A protein surface built largely from β-strands poses a mixed chemical problem: hydrophobic side chains lie beside charged and polar ones, and a binder has to cover the former while leaving the latter with partners or with water. The site here, strands bordered by loops, belonged to UPF0201 protein A3K80_07350 from unclassified Candidatus Bathyarchaeota, and the binder was a nanobody.

Target sequence, possibly one domain of the protein: MEDVTVIVESDILPTEDESKVERAVRNIFPLIEIRLEENNGKIIKGYAKGLKILSELHNLLKRNRIRGAARSIMLRSISASGITVALNKQAAYAGHVSFTTDPNESPLGPIILTIQSPKPQEVIDWLVKPKRQEY

Starting nanobody: QVQLVESGGGLVQPGGSLRLSCAASGFTRPIDLMNWYRQVPGQGLEWVTSIFPTGSTNYADSVKGRFTVSRDNPKSTVSLQMNSLKPEDTGVYYCMALVIHRLVQEHWGQGTQVTVSS

All structures and outcomes below are predictions, with no measured affinities behind them. Numbering runs sequentially along each chain and follows no antibody scheme.

At the outset, the nanobody's CDR1 and CDR2 lay over target T5, I7, K45 and Y47. CDR3 stretched from target D11 to the loop at S79–S81, and the framework reached target A80, Q116 and P118. Each step modified the best design so far and was compared with it.

The first step was M96F in CDR3, where methionine rested against target S81. The variant was predicted to bind more weakly. Phenylalanine still touched that serine, but neighbouring contacts shifted, and binder N35 lost its hydrogen bond to target Q116. The rigid ring may have been harder to accommodate than a flexible chain.

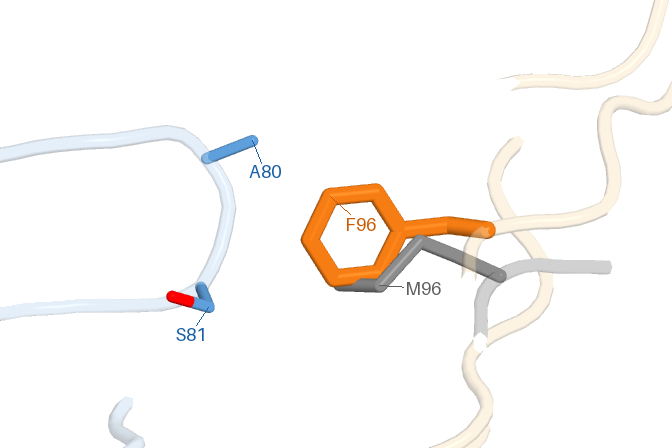
M96F beside target A80 and S81, with the old side chain gray, the new one orange and target residues blue. These views use one predicted model apiece and draw its polar contacts as dashes; the text counts only contacts that most of the models share.

P53V replaced a CDR2 proline lying against target Y47. It was predicted to be tolerated but brought no advantage, so proline stayed. Valine kept the tyrosine contact and also reached target R35, suggesting that either compact side chain could serve here.

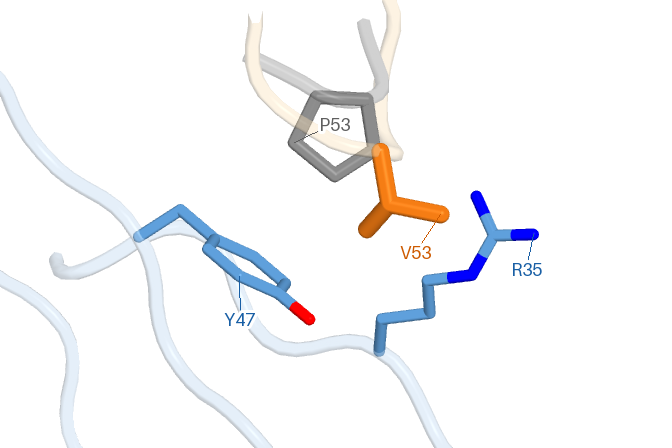
P53V with target R35 and Y47.

Next came D32Y with S50F. In CDR1, D32 formed a salt bridge with target K45 and a hydrogen bond with target Y47; in CDR2, S50 hydrogen-bonded to target Q116. By the model, this variant was far less likely to bind. It could not be placed reliably, so its contacts were unknown. Either ring might have disrupted a snug polar pairing.

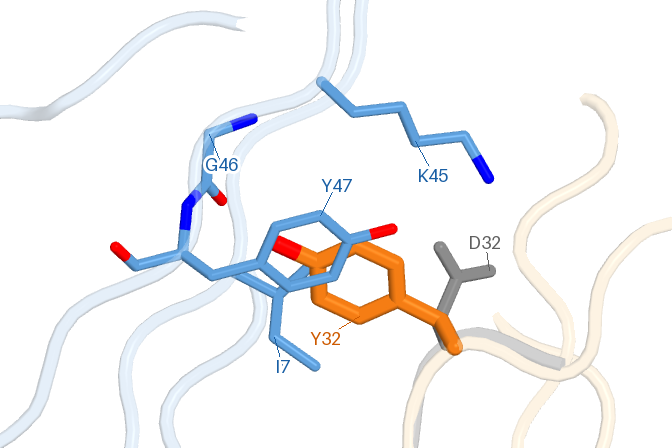
D32Y laid onto the earlier design's pose, near target I7, K45 and Y47.

P30T changed a CDR1 proline that only grazed target E37 and N39. The modelled interface improved, and T30 was carried forward. Threonine hydrogen-bonded to target E37, while binder D32 gained contact with target I7. Proline cannot donate a hydrogen bond, so supplying a donor beside a carboxylate was a plausible source of the gain.

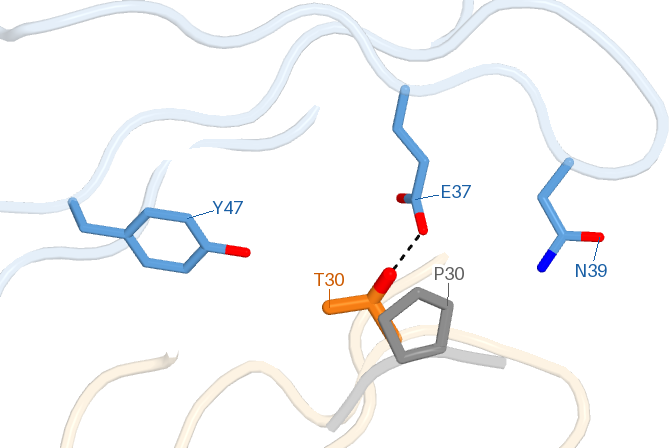
P30T with target E37, N39 and Y47.

Further along CDR1, L33Y replaced a leucine covering target T5 and I7. This was predicted to be severely damaging. Tyrosine touched target I7 and Q116 and bonded to the backbone of target S81, but left T5. Binder N35 and W47 both lost hydrogen bonds to target Q116, so the larger residue probably made its new bond at the expense of an existing network.

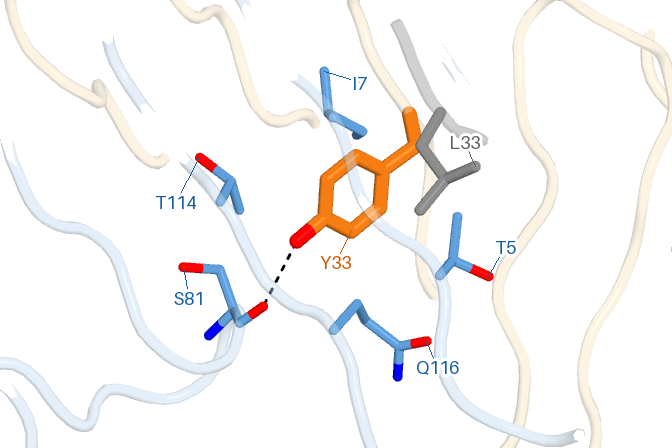
L33Y among target T5, I7, S81 and Q116.

V104A trimmed a CDR3 valine in contact with target T84. Predicted to bind more tightly, the variant became the best design so far. Alanine touched the same threonine and nothing changed elsewhere, so the contacts did not explain the gain.

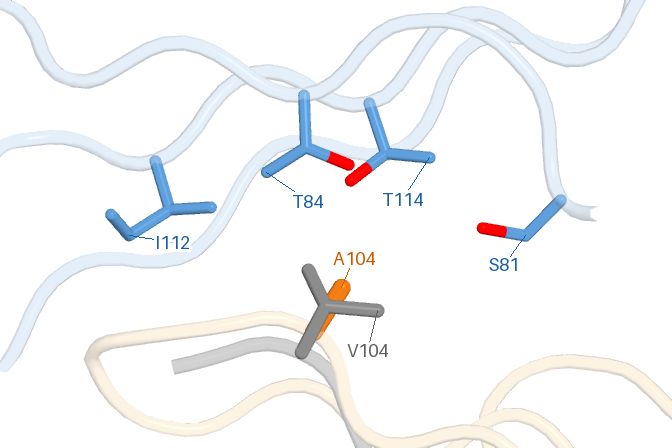
V104A near target T84, I112 and T114.

The following step paired R29H with E106D. R29 in CDR1 brushed target N39, N40 and I43, whereas E106 in CDR3 hydrogen-bonded to target S79 and S81. The pair was predicted to destabilize the complex. Histidine remained peripheral, and aspartate, a methylene shorter than glutamate, lost the serine bonds. That loss may have mattered, but its effect could not be separated from the removal of arginine.

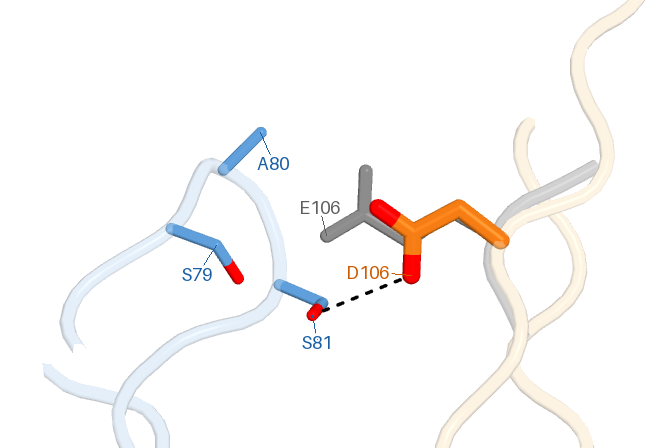
E106D beside target S79, A80 and S81.

F52L and T57A were made together in CDR2. F52 lay across target T5, Y47, A48 and K49, and the backbone of T57 bonded to target K49. The combination was predicted to be advantageous, and both substitutions were kept. Leucine contacted target T5, I7 and Y47, while alanine preserved the backbone bond. Binder L33 now also touched target Q116, and binder T54 met target Y47. Smaller side chains may have let the loops settle better, though neither substitution could be credited alone.

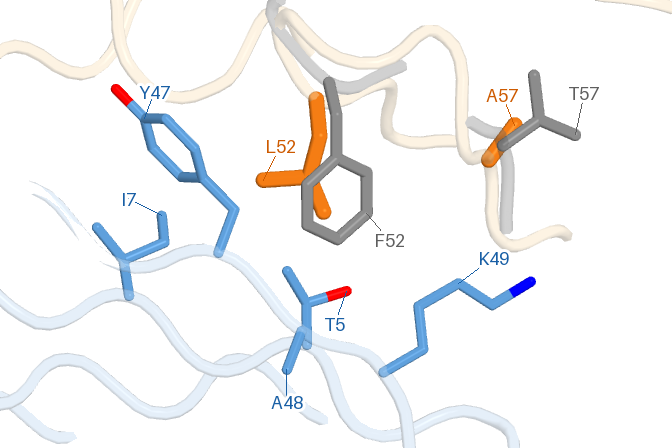
F52L and T57A with target T5, I7, Y47 and K49.

A57W was then combined with I100N. A57 held the backbone bond to target K49, and I100 in CDR3 nestled among target I7, E9, I112 and T114. The modelled interface deteriorated. Tryptophan kept the backbone bond, and asparagine bonded to target T114 and the backbone of target I112, while binder H101 switched from target D11 to E9. The new polar bonds possibly failed to repay lost hydrophobic burial, although tryptophan could have contributed.

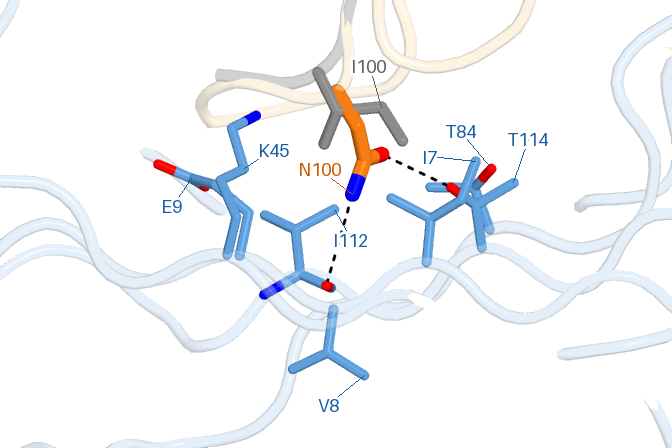
I100N among target I7, E9, I112 and T114.

Another step joined I100M, in that same cluster, to N58D in CDR2, where asparagine touched target D3 and K49 and bonded to target T5. Weaker binding was predicted. Yet aspartate kept the bond and formed a salt bridge with target K49, and methionine added target L113 to the isoleucine's contacts. The contacts offered no clear explanation; a negative charge near target D3 or the cost of ordering methionine might have been responsible.

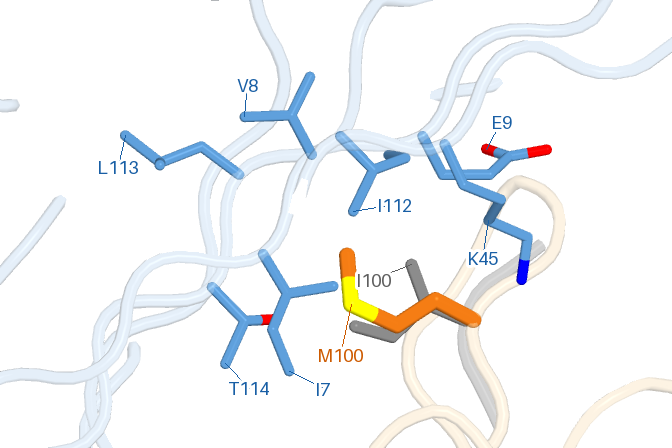
I100M among target I7, I112, L113 and T114.

D32W replaced the aspartate that touched target I7 and paired with target K45 and Y47. Binding became far less likely, by the model, and no dependable arrangement of the complex emerged. This time position 32 alone was responsible. An indole cannot form the salt bridge and was probably too bulky for the space.

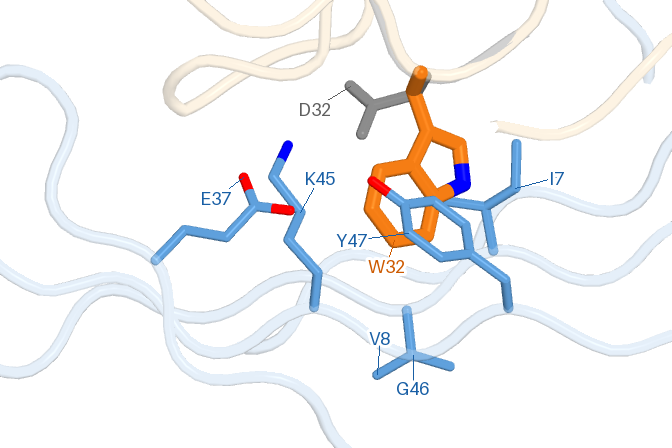
D32W laid onto the earlier design's pose, near target I7, K45 and Y47.

L103G and E106D altered a CDR3 leucine that skimmed target I112 and the glutamate bonded to target S79 and S81. Predicted binding was essentially unchanged, and neither was adopted. Glycine made only glancing contacts, aspartate again lost the serine bonds, and binder W108 left target A80. Those bonds thus seemed dispensable here: either glycine compensated, or R29H had accounted for much of the earlier decline.

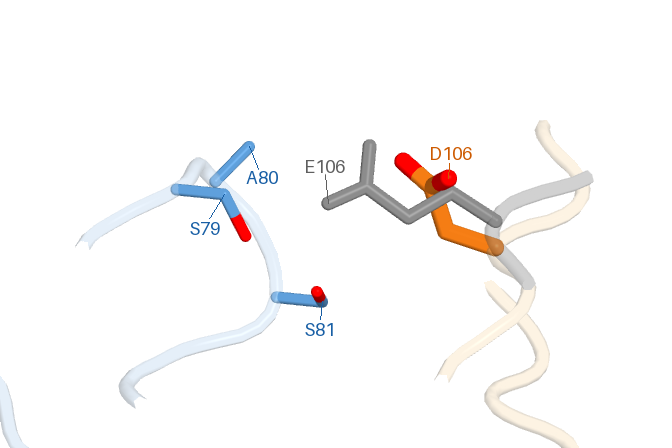
E106D with target S79, A80 and S81.

Back in CDR2, P53N and A57L changed the proline on target Y47 and the alanine bonded to target K49. The modelled interface held steady, leaving the best design so far in place. Both interactions survived, and binder T54 gained contact with target R35. Because position 57 bonded through its backbone, its side chain probably had some freedom.

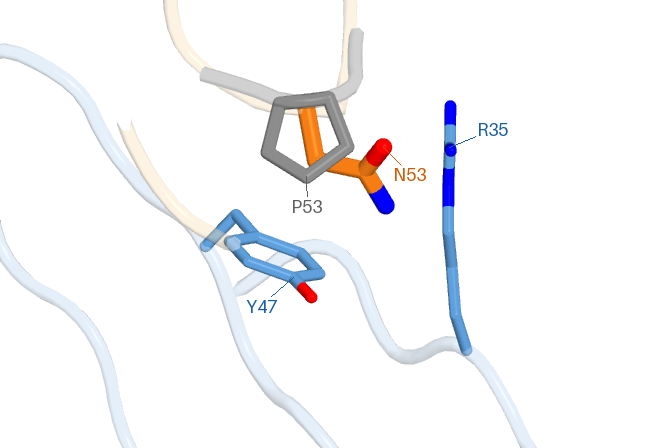
P53N with target R35 and Y47.

I100A shortened the isoleucine seated among target I7, E9, I112 and T114. The substitution was predicted to destabilize the complex. Alanine retained a backbone hydrogen bond to target K45 but lost all of that packing. Made alone, this change pointed to a real contribution from the branched hydrophobic side chain, consistent with the asparagine and methionine variants.

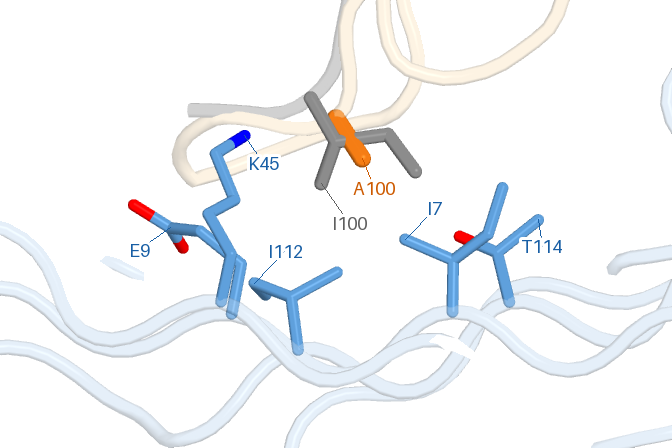
I100A among target I7, E9, K45, I112 and T114.

With L98V, a CDR3 leucine against target S81 became valine. The variant was about as likely to bind, by the model, and was not retained. Valine still touched the serine, while binder M96 and E106 traded some contact with target S81 for contact with target A80, in what appeared to be an even exchange.

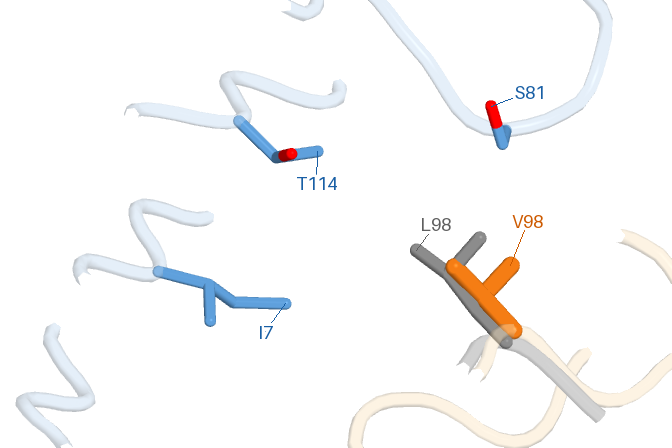
L98V near target I7, S81 and T114.

D32Y was next paired with R102N in CDR3. Both original residues made salt bridges, D32 with target K45 and R102 with target D11. The pair was predicted to be highly damaging, and the nanobody's placement was too uncertain to read contacts from. R102N was never tested alone, but every variant with an aromatic residue at position 32 had behaved this way, making tyrosine the likelier cause.

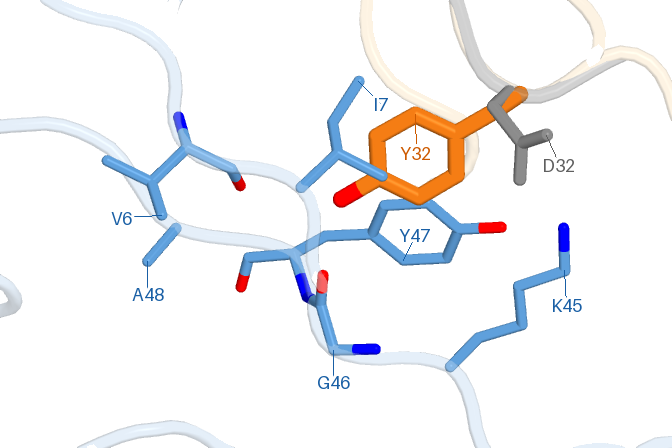
D32Y laid onto the earlier design's pose, beside target I7, K45 and Y47.

L33F and L98N replaced the leucine on target T5, I7 and Q116 and the leucine on target S81. The modelled interface deteriorated sharply. Phenylalanine kept the same partners and asparagine added a hydrogen bond to the serine, but binder D32 lost packing against target K45, as did binder I100 against target E9. Given L33Y, crowding by a ring at position 33 seemed plausible, although L98N might have shared the blame.

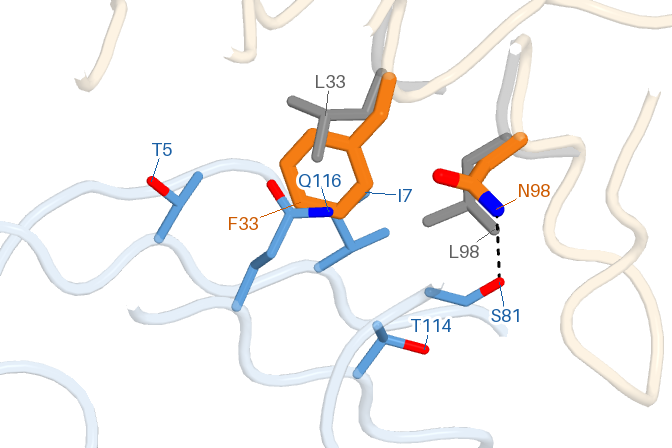
L33F and L98N with target T5, I7, S81 and Q116.

N35K exchanged a CDR1 asparagine hydrogen-bonded to target Q116 for lysine. The variant was predicted to bind much more weakly. Lysine bonded to target Q116 and the backbone of target A80, but binder S50 lost its bond to target Q116, and binder E106 lost one to target S81. A long, charged side chain probably crowded this polar network and was costly to strip of water.

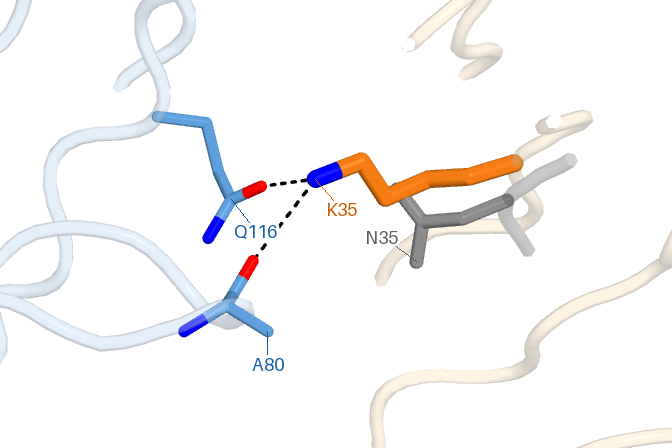
N35K with target A80 and Q116.

The best design overall carried P30T, F52L, T57A and V104A. By the model, it was far more likely to bind than the starting nanobody, and its interface was predicted with confidence.

Final nanobody: QVQLVESGGGLVQPGGSLRLSCAASGFTRTIDLMNWYRQVPGQGLEWVTSILPTGSANYADSVKGRFTVSRDNPKSTVSLQMNSLKPEDTGVYYCMALVIHRLAQEHWGQGTQVTVSS

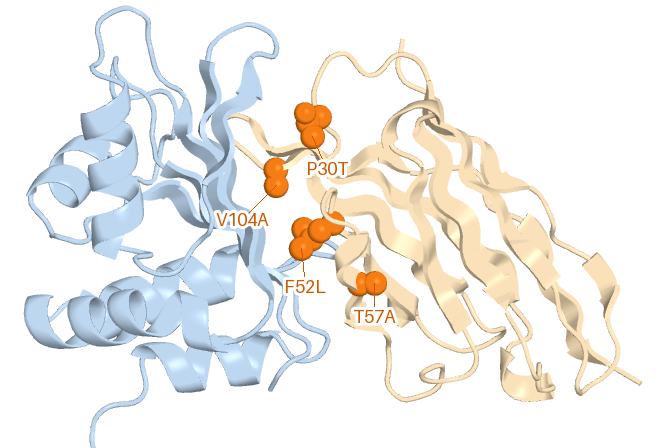
The final complex, with the target pale blue, the binder pale orange and side chains differing from the start as orange spheres.

Taken together, the predictions favored aliphatic side chains around target I7: leucine at binder position 33, isoleucine at 100, and leucine at 52, the last tested only alongside alanine at 57. Around this patch they favored compact polar residues, with binder D32 facing target K45 and Y47, binder N35 and S50 facing target Q116, and binder T30 offering a hydrogen bond to target E37. Alanine was preferred to valine at binder position 104, while positions 53, 57 and 98 allowed some variation.

The predictions argued most strongly against aromatic rings at binder positions 32 and 33 and lysine at 35, and also against phenylalanine at 96 or alanine at 100. They favored preserving the existing fit, since several variants gained a hydrogen bond or salt bridge and were still predicted to bind more weakly.